# Editing a nanobody against a bacterial helix-turn-helix protein

The target is a bacterial HTH cro/C1-type domain-containing protein, possibly just one domain of it: MKSLPNIHPGEVLLEEFIVPLGISQNALARATGVPPRRINEIVLGKRSVTADTAVRLAAALGTSERFWLGLQADYDLEEAHRALGPAVDRIARIAA

The starting binder is a nanobody: EVQLVESGGGLVQPGGSLRLSCTTSTSIFDFHAMGWYRQAPGKQRELVASIFNKVYILYADSMKGRFTISRDNARNTVFLEMNNLTTEDTAVYYCNARRYRRGGKAEKYWGQGTQVTVSS

Backbone model:
Amino acid sequence: MKSLPNIHPGEVLLEEFIVPLGISQNALARATGVPPRRINEIVLGKRSVTADTAVRLAAALGTSERFWLGLQADYDLEEAHRALGPAVDRIARIAA
Amino acid sequence: EVQLVESGGGLVQPGGSLRLSCTTSTSIFDFHAMGWYRQAPGKQRELVASIFNKVYILYADSMKGRFTISRDNARNTVFLEMNNLTTEDTAVYYCNARRYRRGGKAEKYWGQGTQVTVSS
């Protein structure tokens, strides 16, 4: 199997909630009380899910708040590892 | 070829418990999410529980507190522990695995299903 792509939480929001529920991004924005641009940018992977957004999505969609923050953290960590590459392996451990 | 094999279904009395298992033919790490859906007679398939990124769990609201999803990575297996079952839990339970693609529909893999029947 090919290696897994790094997937932004917005892809999960779109494929597992917005599409199956049959709602629009504007409808989700209204339900969560955020500007539609915020939802659109998250879906497109251009905007991070912040704690404010995670609380709002959890309430509207019936998830835990940590569901969204965890997905975002894993995305960010993988992006950081990709950007740093081998340089991480050269960081010396600080003596205990 | 990805194959998902469910086991552990059967007949149980109300208030009883069952543990479902789902084993993948490939590495469990090949997927972004694995979980369980169910379909009762005359109803649409619905989410029961899923694990994302190995650790982030989503439950359908009606299942919270009664059902527990877990995974055994070494055995490429996902479990669903079902407690305090009622006749409304009678359904075929399907294992599901998902692999997301950027900008495209997720690849979805389904098992054949295992019947759970709750009756006295």

The site combines the target's N-terminal loop with two helical patches, one carrying Val12, Glu15, Glu16 and Phe17, the other Phe67, Gly70 and Asp74. The nanobody's CDR1 lies along the loop, CDR2 covers the area around Phe67, and CDR3 stretches from the loop to the glutamates. Numbering is sequential along each chain, with no antibody scheme.

Every structure and every effect of an edit described here is computed, not measured. Each mutant is built on the best design so far, the baseline, and compared with it.

1. How does Gly103Arg fare against the starting design? About equally, by prediction. This CDR3 glycine only grazes target Glu11, and arginine finds no lasting partner despite the acid nearby. The baseline is unchanged.

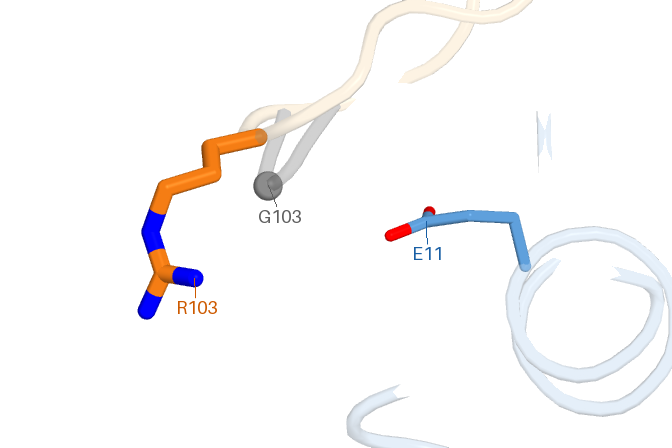
Gly103Arg beside target Glu11, with the old side chain gray, the new one orange and target residues blue, as in all the close-ups. Only one of the repeated predictions is pictured each time, with dashes for its possible hydrogen bonds; the description keeps to bonds found in a majority of the models.

2. Is binding better after Asp30Glu, Tyr56Phe, Arg98Pro and Tyr100His together? No, it is predicted to be far worse, and all are dropped. The pose shifts, and Glu30 lets go of target Met1. Phe56, lacking a hydroxyl, loses the hydrogen bonds to target Gly70 and Asp74 and moves toward Phe17 and Thr63. Pro98 gives up a salt bridge to target Glu16, and His100 a hydrogen bond to it. No single edit can be blamed.

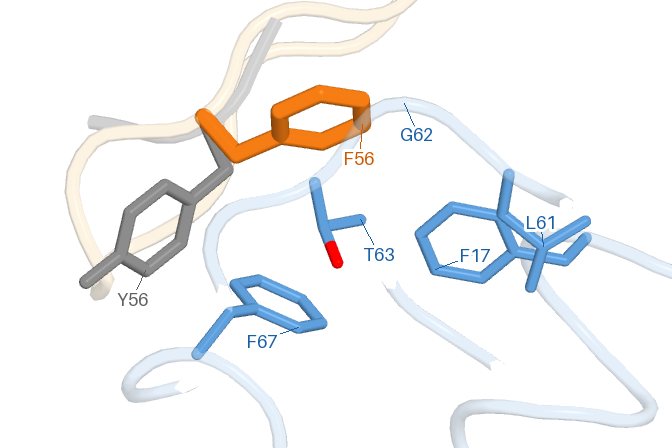
Tyr56Phe near target Phe17, Gly62, Thr63 and Phe67, with the old binder overlaid on the new pose.

3. True or false: the Arg102Lys mutant binds less tightly than the baseline? False; predicted binding is roughly equal. In CDR3, arginine brushes target Ile7, and lysine brushes Asn6, Ile7 and Glu11. Both keep a positive charge at what looks like the edge of the interface. Arg102 stays.

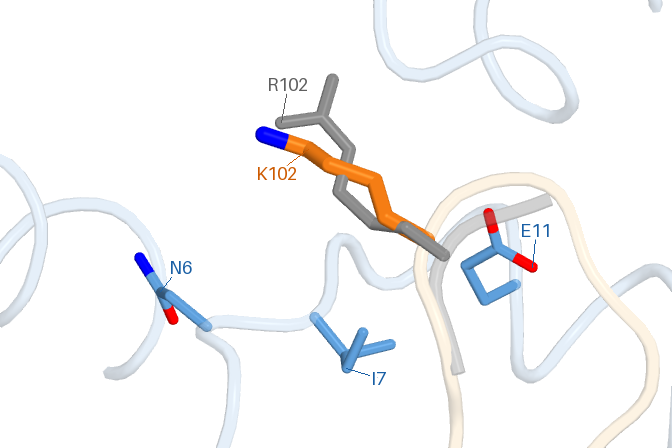
Arg102Lys with target Asn6, Ile7 and Glu11.

4. Does binding get worse or better with Tyr100His alone? Most likely neither, the prediction says. The CDR3 tyrosine rests against target Ile7, Val12, Glu15 and Glu16, and hydrogen-bonds to Glu16. Histidine keeps all of this except Val12, while binder Arg102 gains bonds to target Asn6 and Glu79. A smaller polar ring seems adequate, but Tyr100 stays.

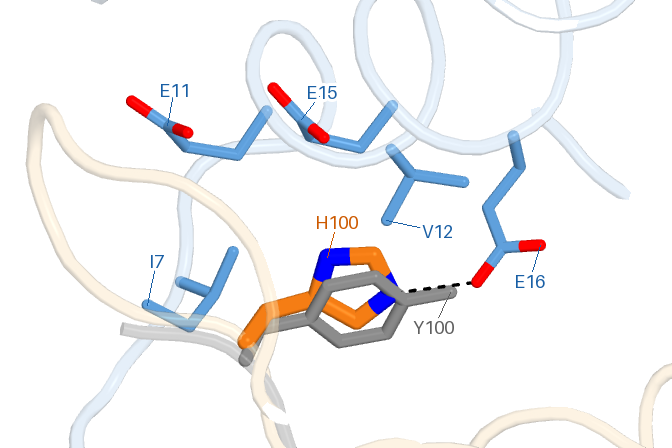
Tyr100His among target Ile7, Glu11, Val12, Glu15 and Glu16.

5. In what direction, if any, does Tyr56Trp move binding? Upward, as modelled. The CDR2 tyrosine lies against target Phe67, Gly70 and Asp74. Tryptophan gives up the hydrogen bond to Gly70's backbone and the packing against Asp74, but still hydrogen-bonds to Asp74 and extends to Arg66 and Leu71. Its broader ring probably covers this helix better, where glycine leaves room. Trp56 joins the baseline.

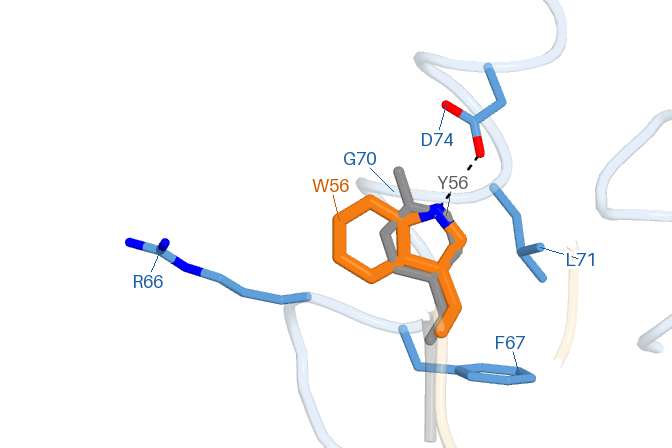
Tyr56Trp against target Arg66, Phe67, Gly70, Leu71 and Asp74.

6. How does Lys108Arg compare with the baseline? It is predicted to fare better. The CDR3 lysine has no stable hold on the target, whereas arginine forms salt bridges with target Glu15 and Glu16 and a hydrogen bond to Glu15's backbone. The charge is the same, so the gain likely comes from arginine's reach and its several hydrogen-bond donors. Arg108 is carried forward.

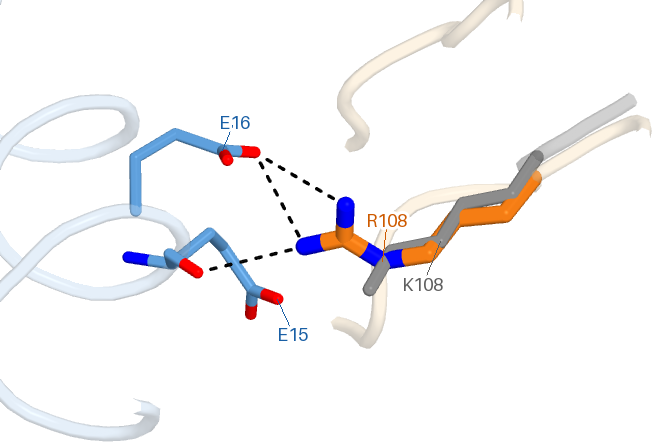
Lys108Arg with target Glu15 and Glu16.

7. Is binding better after Arg102Thr? No, predicted binding is unchanged. Arginine skims target Asn6 and Glu11, and threonine skims those and Ile7. Nearby, binder Ala106 settles against target Glu15. Position 102 apparently needs neither length nor charge. The baseline stands.

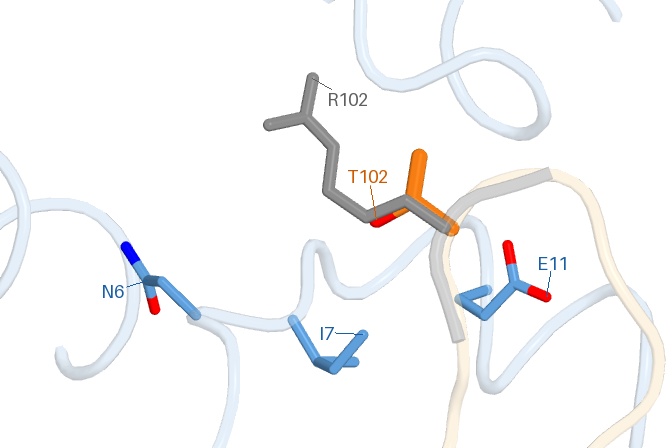
Arg102Thr beside target Asn6, Ile7 and Glu11.

8. True or false: combining Asp30Leu, Val55Thr, Arg102Thr and Gly103Arg loosens binding? False; it is predicted to be tighter, and all four enter the baseline. Leu30 touches target Met1 as aspartate did, and position 55 stays out of contact. Thr102 remains peripheral, and Arg103 keeps the backbone hydrogen bond to target Glu11 that glycine makes in the preceding baseline. Binder Ala106 gains target Glu15, while Trp56 loses target Leu71 and Leu58 loses target Phe67. Leucine may suit a greasy methionine better, but the contacts don't explain the gain, and no one edit can claim it.

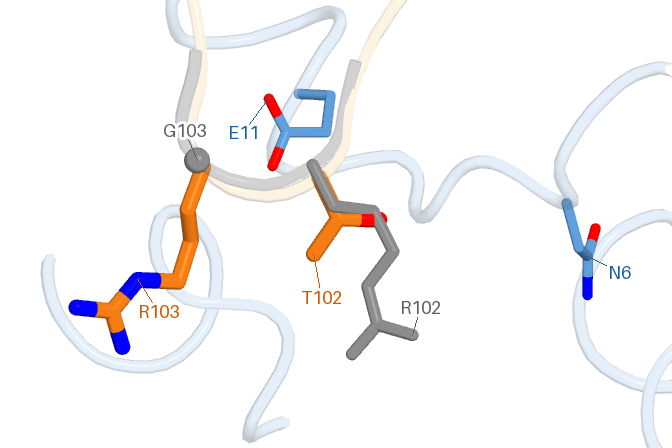
Arg102Thr and Gly103Arg with target Asn6 and Glu11.

9. Does Tyr100Leu make binding worse or better? Much worse, according to the prediction. Leucine touches target Ile7, Glu11 and Glu15, but loses Val12 and Glu16, and cannot make tyrosine's side-chain hydrogen bond. Binder His32 also leaves target Leu4 and Pro5 and bonds to Glu16. Hydrophobic bulk alone seems insufficient here, and Tyr100 is retained.

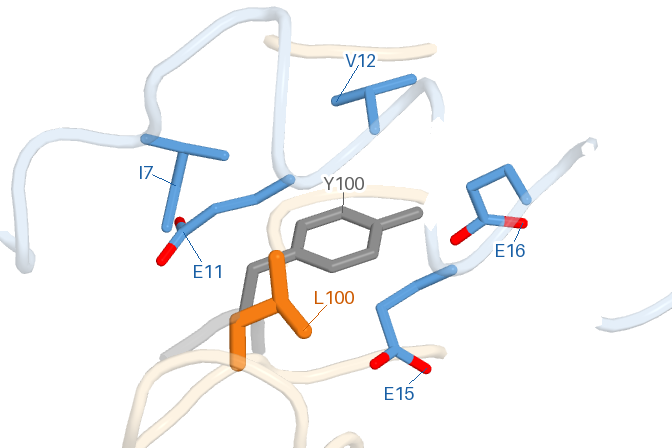
Tyr100Leu among target Ile7, Glu11, Val12, Glu15 and Glu16.

10. Which way, if any, does Ala106Gln move binding? Sharply downward, as computed. The CDR3 alanine sits against target Glu15, and glutamine hydrogen-bonds to it. However, binder Tyr100 loses its packing with target Val12 and Glu16, and Arg103 its backbone bond to target Glu11. The longer side chain may push the loop out of place. Ala106 stays.

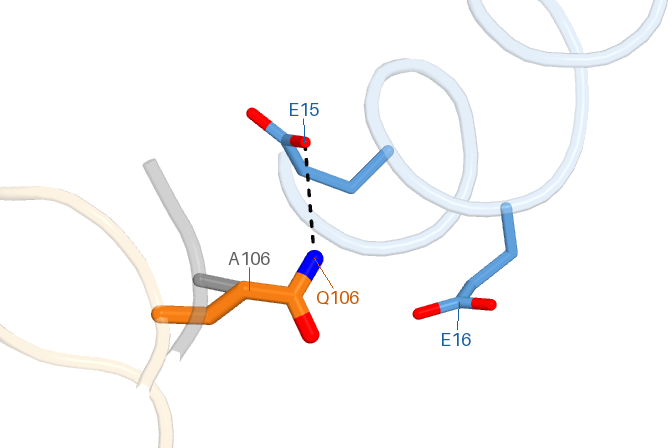
Ala106Gln beside target Glu15 and Glu16.

11. How does Trp56Lys fare against the baseline? Worse, by prediction. Lysine still touches target Phe67 and Gly70 and makes a salt bridge with Asp74, but loses Arg66. Binder Asn53 also loses its hydrogen bond to target Asp74. A charge pair seems a poor trade for a broad ring on this helix, so Trp56 remains.

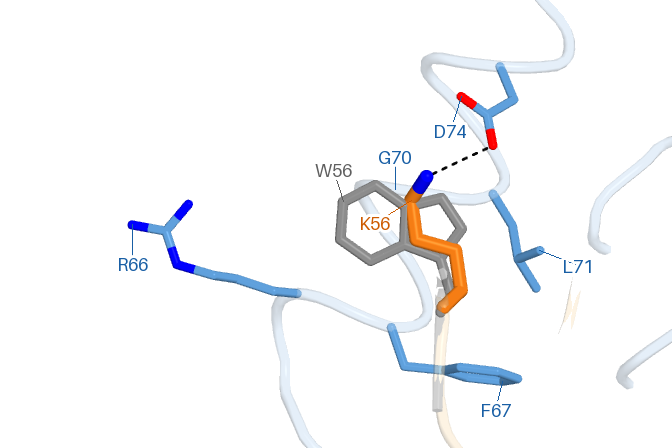
Trp56Lys against target Arg66, Phe67, Gly70, Leu71 and Asp74.

12. Is binding better after Arg98Asp? No, it is predicted to be far worse. The CDR3 arginine forms a salt bridge with target Glu16, while the mutant cannot be placed reliably on the target at all. Replacing that attraction with a like charge is the probable cause. Arg98 is kept.

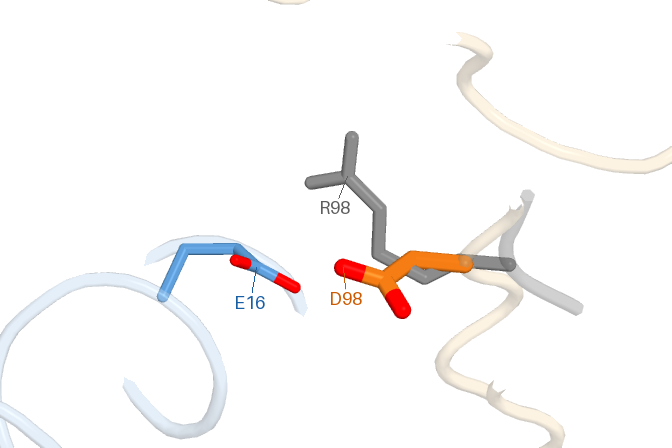
Arg98Asp near target Glu16, with the mutant overlaid on the baseline's pose.

13. True or false: Phe29Leu, Tyr100Thr, Arg101Ser and Arg108Glu together weaken binding? True, and greatly, by prediction. In the baseline, Phe29 and Arg101 only graze target Leu4 and Glu11 respectively, while Tyr100 and Arg108 grip target Glu15 and Glu16. Losing that grip is a plausible cause, but the mutant has no trustworthy pose and the edits cannot be separated. None is kept.

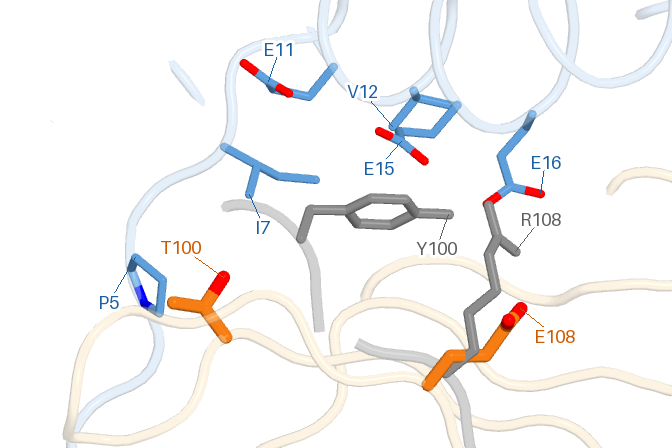
Tyr100Thr and Arg108Glu near target Ile7, Val12, Glu15 and Glu16, with the mutant overlaid on the baseline's pose.

14. Does binding get worse or better with Asn53Arg, Ile57Thr, Arg98Lys and Arg108Asp? Worse, the prediction says. Arg53 trades a hydrogen bond with target Asp74 for a salt bridge with Glu78, and position 57 still just brushes target Phe67. Lys98 preserves the salt bridge to target Glu16, but Asp108 loses arginine's bonds to Glu15 and Glu16. That loss may contribute, though it isn't isolated. The baseline holds.

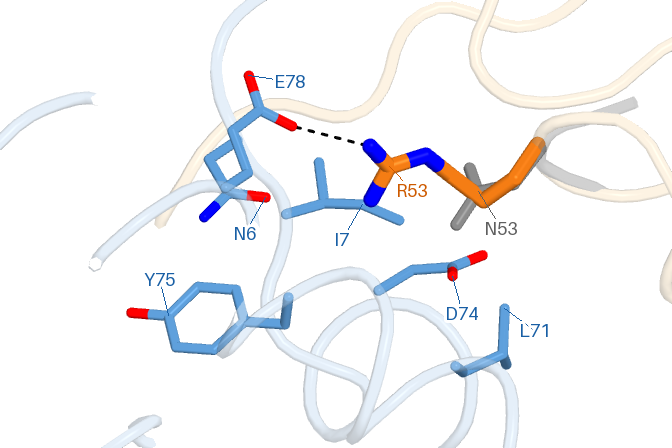
Asn53Arg with target Leu71, Asp74, Tyr75 and Glu78.

15. In what direction, if any, does Arg108Glu alone move binding? Steeply downward, as modelled. The bonds to target Glu15 and Glu16 vanish, and binder Arg103 and Ala106 lose their holds on target Glu11 and Glu15. Lysine also made no lasting contact, so repulsion may add to the damage, although the preceding mutant, with Asp108 among other edits, suffers less. Arg108 stays.

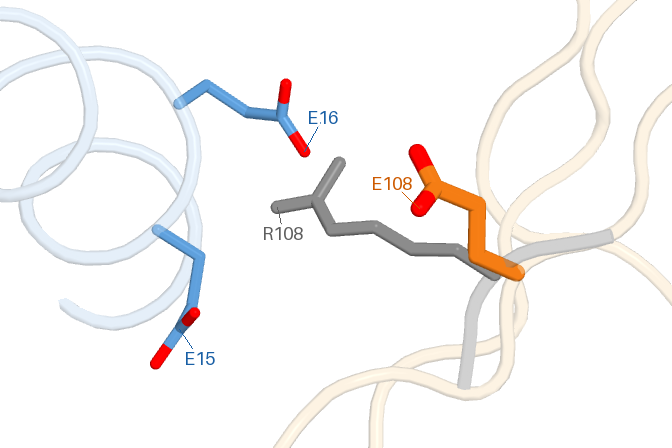
Arg108Glu with target Glu15 and Glu16.

16. How does Tyr100Asn fare against the baseline? Far worse, by prediction. Asparagine touches and hydrogen-bonds to target Glu11, abandoning Ile7, Val12, Glu15 and Glu16. Binder His32 again loses its backbone bond to target Pro5. Since histidine is tolerated and leucine is not, the position seems to need a ring that can also hydrogen-bond to Glu16. Tyr100 remains.

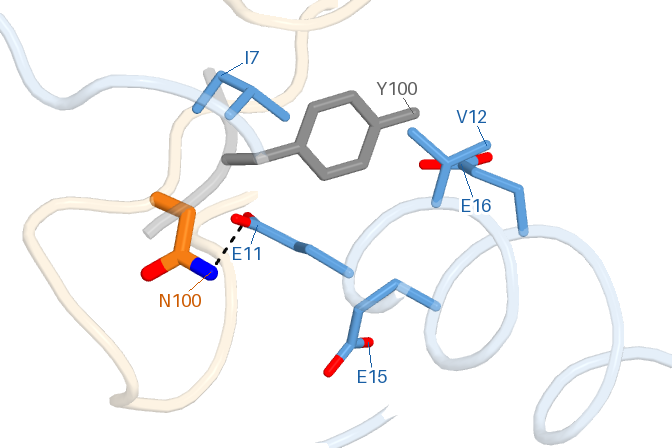
Tyr100Asn among target Ile7, Glu11, Val12, Glu15 and Glu16.

The best design overall is mutant 8, which carries Asp30Leu, Val55Thr, Tyr56Trp, Arg102Thr, Gly103Arg and Lys108Arg. It is predicted to bind far better than the start, with a confidently modelled interface.

Its sequence is: EVQLVESGGGLVQPGGSLRLSCTTSTSIFLFHAMGWYRQAPGKQRELVASIFNKTWILYADSMKGRFTISRDNARNTVFLEMNNLTTEDTAVYYCNARRYRTRGKAERYWGQGTQVTVSS

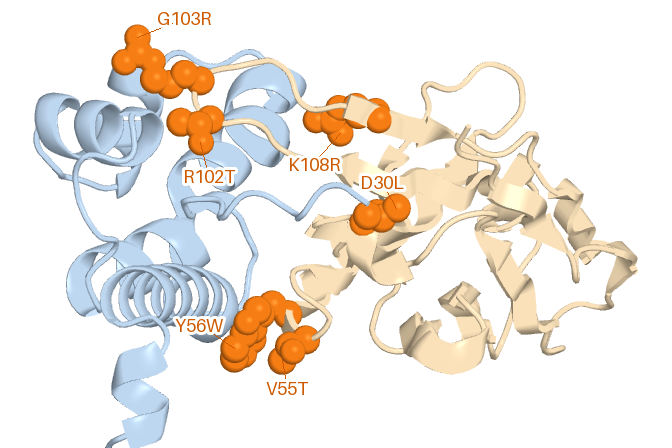
The whole final complex, with the target pale blue, the binder pale orange and side chains that differ from the start as orange spheres.

So what does this target want from a binder? At its Glu15 and Glu16, the predictions favor positive charge at binder position 98, arginine at 108, and a polar aromatic at 100, either tyrosine or, on the starting design, histidine. Beside them, small Ala106 is preferred to glutamine.

On the target helix bearing Phe67 and Asp74, they favor a broad ring that donates a hydrogen bond, with Trp56 the best tried. Binder Phe52, Asn53 and Leu58 support that side, and His32 holds the target's N-terminal loop, though none of these is tested alone. Positions 102 and 103 look tolerant.

The changes to avoid, by these predictions, are acids at 98 or 108, leucine or asparagine at 100, and lysine at 56. A new hydrogen bond or salt bridge is no guarantee of a predicted gain when the packing around it is lost.